# Fitting a minibinder to a Sphingomonas LprI-like domain

A helical surface that mixes hydrophobic side chains with amides, charges and exposed backbone poses a double problem: a binder has to cover the greasy parts without leaving buried polar groups unpaired. Such a site was offered here by the lysozyme inhibitor LprI-like N-terminal domain-containing protein from Sphingomonas. All structures and binding effects described below were computed, not measured.

Target sequence: MLILALALTLAGSPDLDRCLNTGEAAQGITPAMAACFGADHKRADGRLNRTYAATMKRLPSARRAALRTSQRAWIKQRDAACPLDQGDGVGTIERLNHPACLTKQTDRRTAWLARYR

Starting minibinder, 89 residues: GIHAELSRREKEVVRLALEAFRREFRRTGSALEAVFVAAQRALERLEELGKFDALAIVIRVLGRRIVRRGRSDEEAARRVVRMLEELAA

Predicted structure:
């Protein structure tokens, strides 16, 4: 179902939508929109941390060290996948791209953790 | 417009979204559905380019707001088209 899949990908959180519809962000001012995406990433990071803690509690003690190592490696992978673009010709919208990328990587990891055995 | 500056490739993405908007609006008369289709077209192209979703989300959020504040689908469509043209300029 294309419309449902689009809604899941493009909806963001209700908090993101509310932020983007408020004040200077609603006027399309880039620093204000970037702050909205940054706050959205902070919420995604919170979801990841809660899921990670729950996954750790489910695991036998012998398997927890491997997950800690995997999580540290994932942080490096996330940062490599979401570089800051600051080259010539980069538009102001790029300030939104970095936090949006971080959110996408973080939610993908949260889903992976929720299914980790 | 002048509120956000886009790269050349991002402007091309917006032009594809504008084309999708015009086509869907002509087909259905629904500015809201045309906004979603335009945002989806932008998302698909951004993913092909290895770019991030932010522009597609912005198109959806701002476009939906324009539609909700418009007095008619025709008025809303003109404003959405103007917004997309300004972004692609």

Each mutant was made from the best design so far, called the baseline, and compared with it. Mutations always refer to the binder.

## The N-terminal loop and helix 3

E5V left predicted affinity about where it was. In the binder's N-terminal loop, E5 lay against target T92 and used its main chain to hydrogen-bond with target T92 and I93. Valine kept all of this, which suggested that the carboxylate contributed little. The starting design remained the baseline.

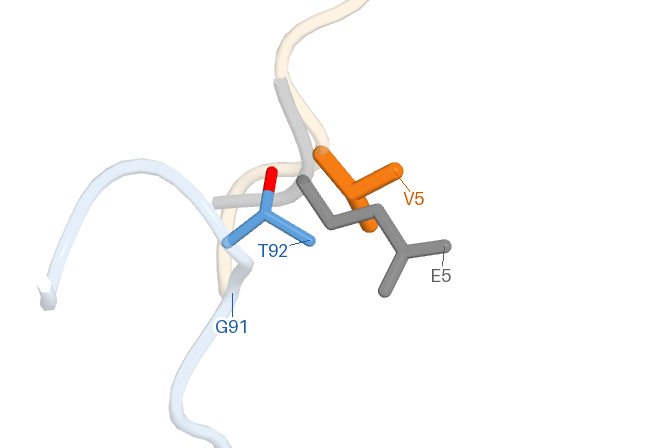
E5V beside target G91 and T92, with the old side chain in gray, the new one in orange and target residues in blue. Here and below, any dashes link polar atoms that lie close in one sampled model; a bond that most other predictions lack is treated as absent in the text.

The predicted effect of R65Y, in helix 3, was neutral. The arginine had rested on target A26 and hydrogen-bonded to its backbone, whereas tyrosine found no lasting partner. Binder R60 also lost its bond to the backbone of target L10. The contacts did not explain why these losses cost so little.

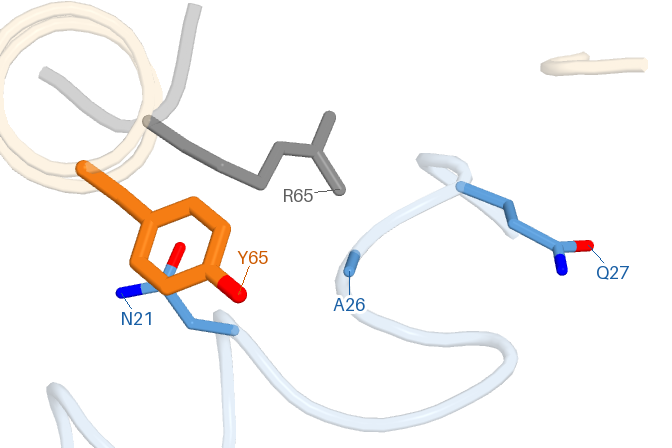
R65Y with target N21, A26 and Q27.

With H3V, computed binding went down. Binder H3 had only grazed target residues Q27 to T30 and T92, yet the valine mutant could not be placed reliably on the target. A polar side chain may have helped to seat this loop, although such faint contacts were thin evidence.

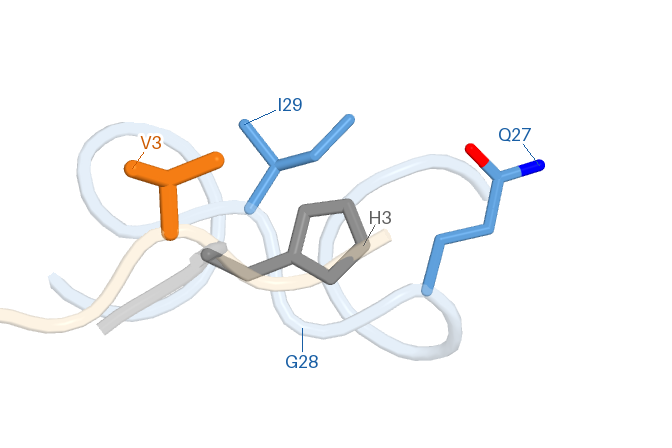
H3V near target Q27, G28 and I29.

Predicted affinity fell with V58S. In helix 3, V58 had sat against target M33 and F37, a hydrophobic patch formed by a thioether and an aromatic ring. The serine mutant had no dependable bound arrangement, probably because a small hydroxyl side chain covered that patch poorly.

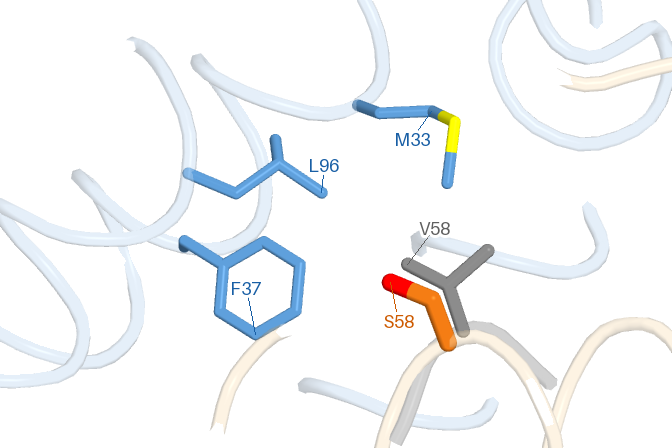
V58S facing target M33, F37 and L96.

F52N made no appreciable difference to computed binding. From the loop before helix 3, the phenylalanine had touched target N97 and C101. Asparagine kept only C101, while binder I2 picked up target G28. The aromatic ring appeared dispensable, and the baseline stayed as it was.

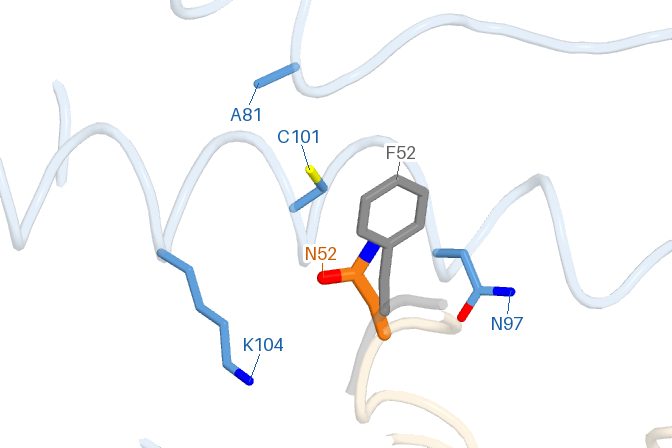
F52N among target A81, N97, C101 and K104.

With L62H, predicted affinity rose sharply, and this mutant became the baseline. The helix 3 leucine had scarcely reached target A25 and A26, but histidine settled against A26 and M33. Elsewhere, binder H3 gained a hydrogen bond to the backbone of target Q27, binder A4 met target I93, and binder R65 bonded to target N21. Binder L43 and V58 lost touch with target T9 and M33, respectively. The flat, polar ring may have fitted this edge of the site better than leucine, helping both helix 3 and the N-terminal loop into place.

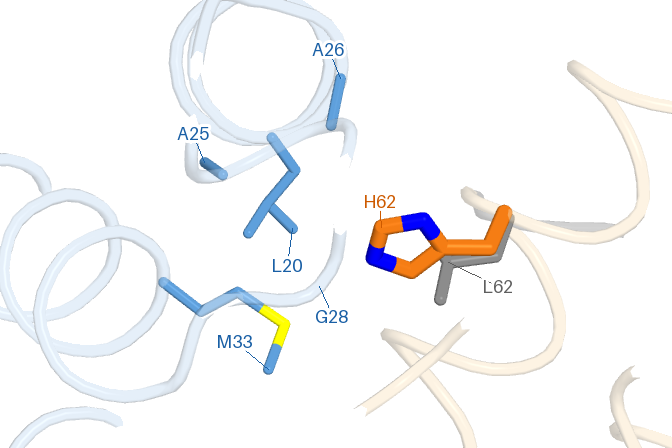
L62H with target L20, A25, A26, G28 and M33.

E5L had a strongly negative predicted effect. Leucine preserved the contacts with target T92 but lost the main-chain hydrogen bond to I93. Binder H3 also let go of target G28, and binder A4 of target I93, and new packing elsewhere did not compensate. Since valine had been tolerated on the earlier baseline, loss of charge seemed a less likely cause than a disturbed loop conformation.

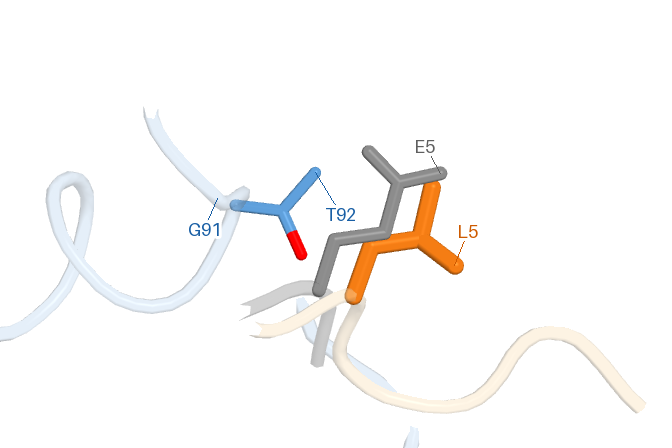
E5L next to target G91 and T92.

Computed binding went down steeply for V58F. Valine had been in contact with target F37, and with phenylalanine there was no trustworthy model of the complex. Taken with V58S, this suggested a snug hydrophobic space, for which serine was too small or polar and phenylalanine too bulky.

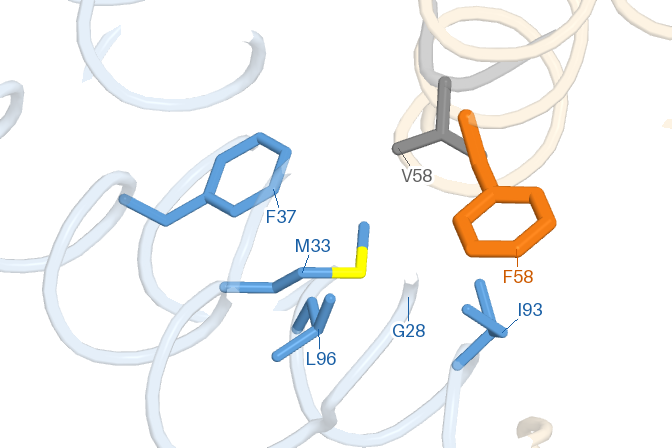
V58F with target G28, M33, F37, I93 and L96.

## The two ends of helix 3

The predicted effect of F52S was positive, and it joined L62H in the baseline. Phenylalanine had by then been touching only target C101. Serine hydrogen-bonded to both the side chain and the backbone of target N97 and nestled against N97, A100 and C101. Binder L55 gained contact with target I93, while binder A54 left N97. A short hydroxyl side chain apparently had the reach these bonds required. Polarity alone was probably insufficient, since asparagine had not formed them on the starting design.

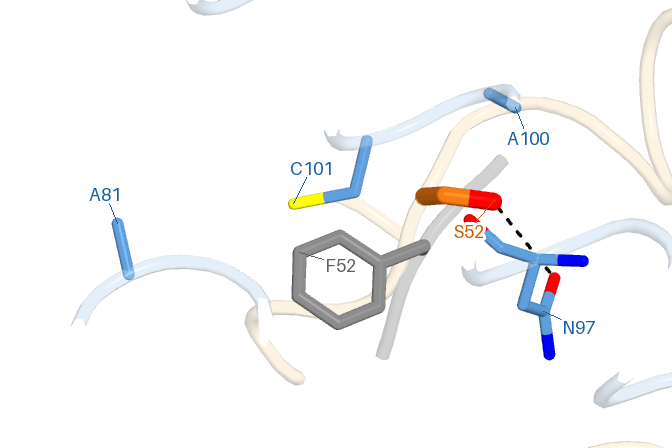
F52S beside target A81, N97, A100 and C101.

R65V made predicted affinity fall a long way. In this baseline, the arginine lay on target A26 and hydrogen-bonded to its backbone and to target N21. A valine side chain could supply neither bond, and the mutant's placement was uncertain. Tyrosine had been tolerated before the N21 bond appeared, so arginine may have grown more important, or valine may simply have been the poorer substitute.

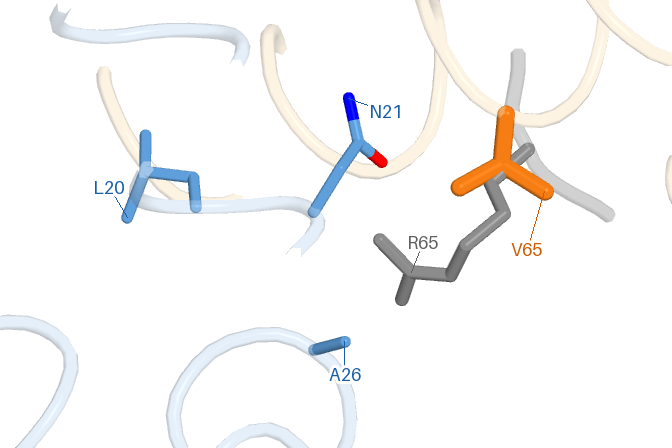
R65V laid onto the earlier design's pose, with target L20, N21 and A26.

## The N-terminal loop and helix 1

Computed binding held steady with A4L, which was not carried forward. Alanine had touched target I93 and made a main-chain hydrogen bond to target T30. Leucine spread across target M33, I93 and L96, while binder H3 took over the T30 bond and lost its own to target Q27. The added hydrophobic contact may have been offset by the rearranged loop.

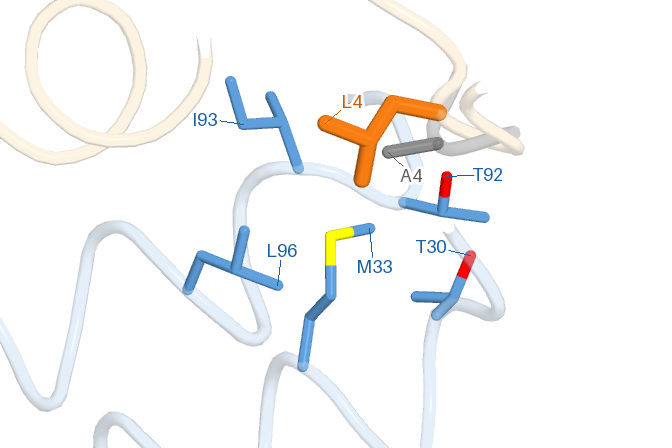
A4L among target T30, M33, T92, I93 and L96.

For E10T, in helix 1, the predicted effect was large and negative. Glutamate had hydrogen-bonded to target N97, whereas the shorter threonine leaned on target I93 and the binder shifted. Binder H3 lost its Q27 bond and G28 packing on the target, and binder E5 lost its backbone pairing with target T92. A new salt bridge from binder R64 to target D17 did not make up for this. The glutamate's reach to N97 probably helped to hold the binder in register.

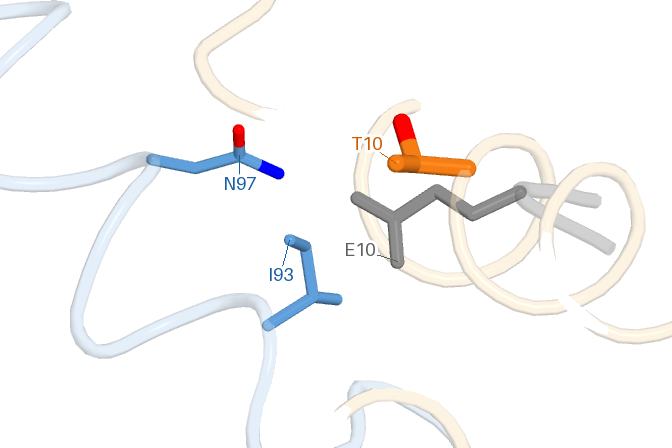
E10T with target I93 and N97.

## Helix 2

F36L changed predicted affinity very little. Binder F36 had no persistent contact with the target, and leucine merely brushed I3, A7 and L10 near the target's N-terminus. Such glancing encounters presumably buried too little surface to matter.

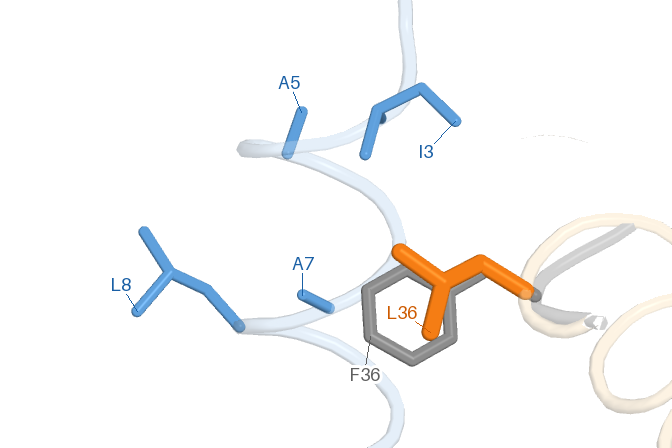
F36L near target I3, A5, A7 and L8.

F36V was likewise neutral in its predicted effect. Like the phenylalanine, valine formed no stable contact with the target. The similar results for aromatic and branched side chains suggested that this position lay outside the working interface, and the baseline kept F36.

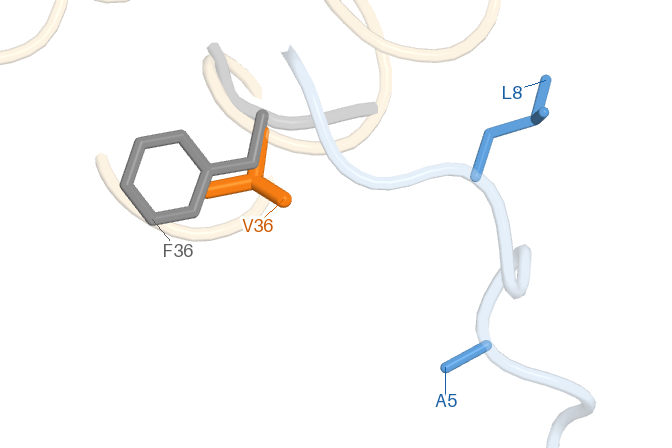
F36V with target A5 and L8.

## The loop along target Q27 to T30

With H3N, computed binding stayed level and the baseline was unchanged. Histidine had hydrogen-bonded to the backbone of target Q27 and lain against G28, pairing with it main chain to main chain. Asparagine kept that pairing but bonded to the side chain and backbone of target T30 instead, while binder I2 covered G28. One set of polar contacts seemed to stand in for another.

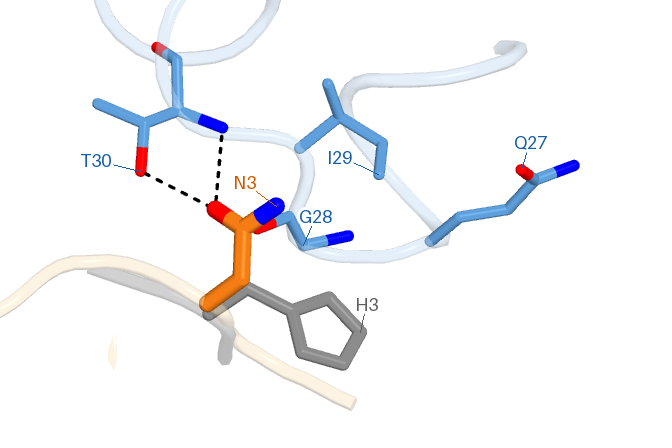
H3N alongside target Q27, G28, I29 and T30.

Predicted affinity fell for A4F. The ring contacted target T30, M33, T92 and I93, but alanine's main-chain bond to T30 disappeared. So did the bond from binder H3 to target Q27 and the packing of binder E5 against target T92. Unlike in A4L, H3 did not take over the T30 bond. The larger side chain probably gained its contacts by pushing the loop out of position.

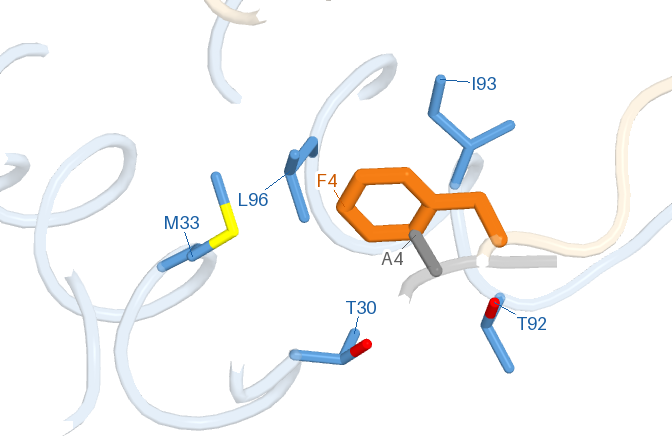
A4F with target T30, M33, T92, I93 and L96.

H3L sent computed binding down. Leucine still touched target G28 but lost the hydrogen bonds to Q27 and G28. Binder H62 gained bonds to the backbone of target L20 and A25, while binder R65 lost those to target N21 and A26. With valine and leucine both unfavorable and asparagine tolerated, position 3 appeared to need a side chain capable of hydrogen bonding.

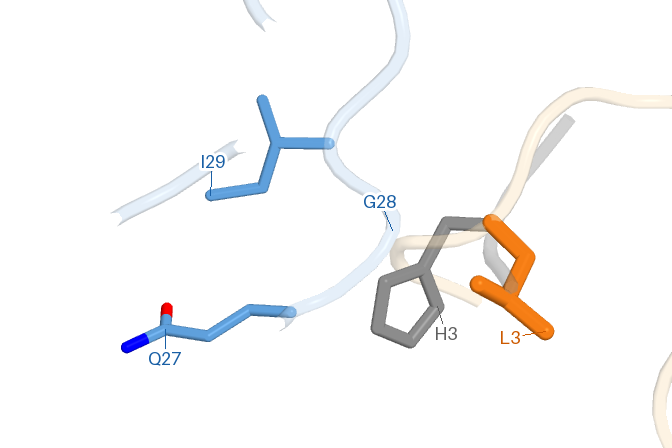
H3L beside target Q27, G28 and I29.

## Around the N-termini of the two chains

The predicted effect of E33S was negligible, and it was not kept. This helix 2 glutamate had rested against target M1, and serine made no regular contact. A chain terminus is often mobile, which may explain why touching it was worth little.

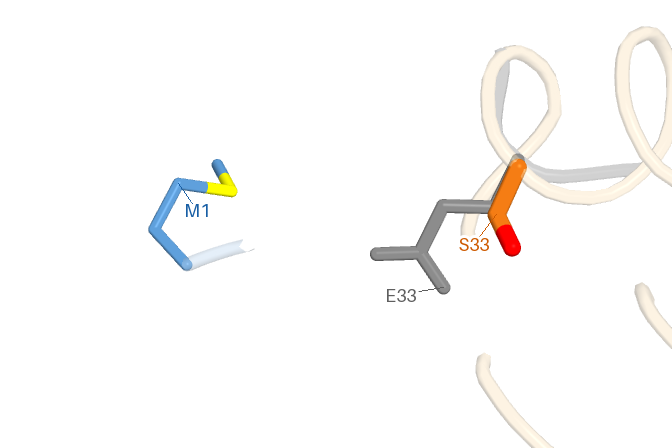
E33S with target M1.

Predicted affinity was essentially unchanged by G1S. Glycine and serine both only skimmed target Q27 and G28, and the added hydroxyl found no steady partner. The baseline retained glycine.

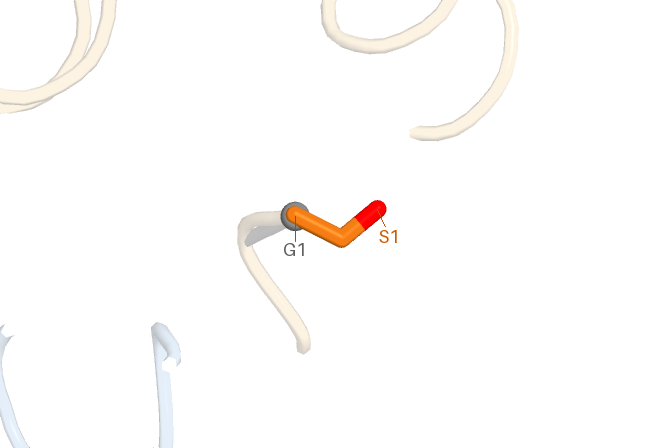
Close-up of G1S in the binder.

## The whole interface

The best design carried L62H and F52S, and its predicted affinity was far above that of the start. Its interface was modelled with confidence.

Final sequence: GIHAELSRREKEVVRLALEAFRREFRRTGSALEAVFVAAQRALERLEELGKSDALAIVIRVHGRRIVRRGRSDEEAARRVVRMLEELAA

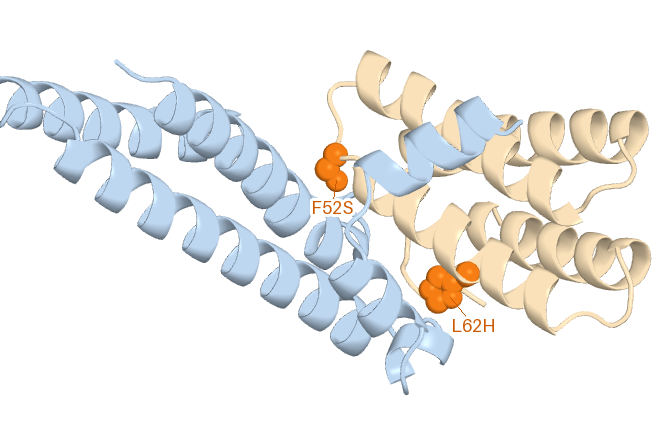
The final complex, with the target in pale blue, the binder in pale orange and the changed side chains, S52 and H62, as orange spheres.

The predictions favored a helix that laid compact hydrophobic side chains on the target: binder A54, I57 and V58 around target F37, and binder V61 on target L20. At position 58, valine did better than either serine or phenylalanine. Around this core, they favored polar residues of suitable reach: histidine at 62 against target A26, serine at 52 and glutamate at 10 bonding to target N97, and arginine at 65 bonding to target N21 and the A26 backbone. Binder D53 and R60 formed salt bridges with target K104 and D17, although no mutation tested their worth.

The predictions also favored an N-terminal loop whose main chain bonded to target G28, T30, T92 and I93, with histidine or asparagine at binder position 3. The changes to avoid were aliphatic residues at 3, phenylalanine at 4, leucine at 5 and, once their hydrogen bonds were in place, short branched replacements for E10 or R65. Binder positions 1, 33 and 36 were indifferent to the mutations tried. In these models, extra hydrophobic contact did not pay when it displaced the loop's hydrogen bonds.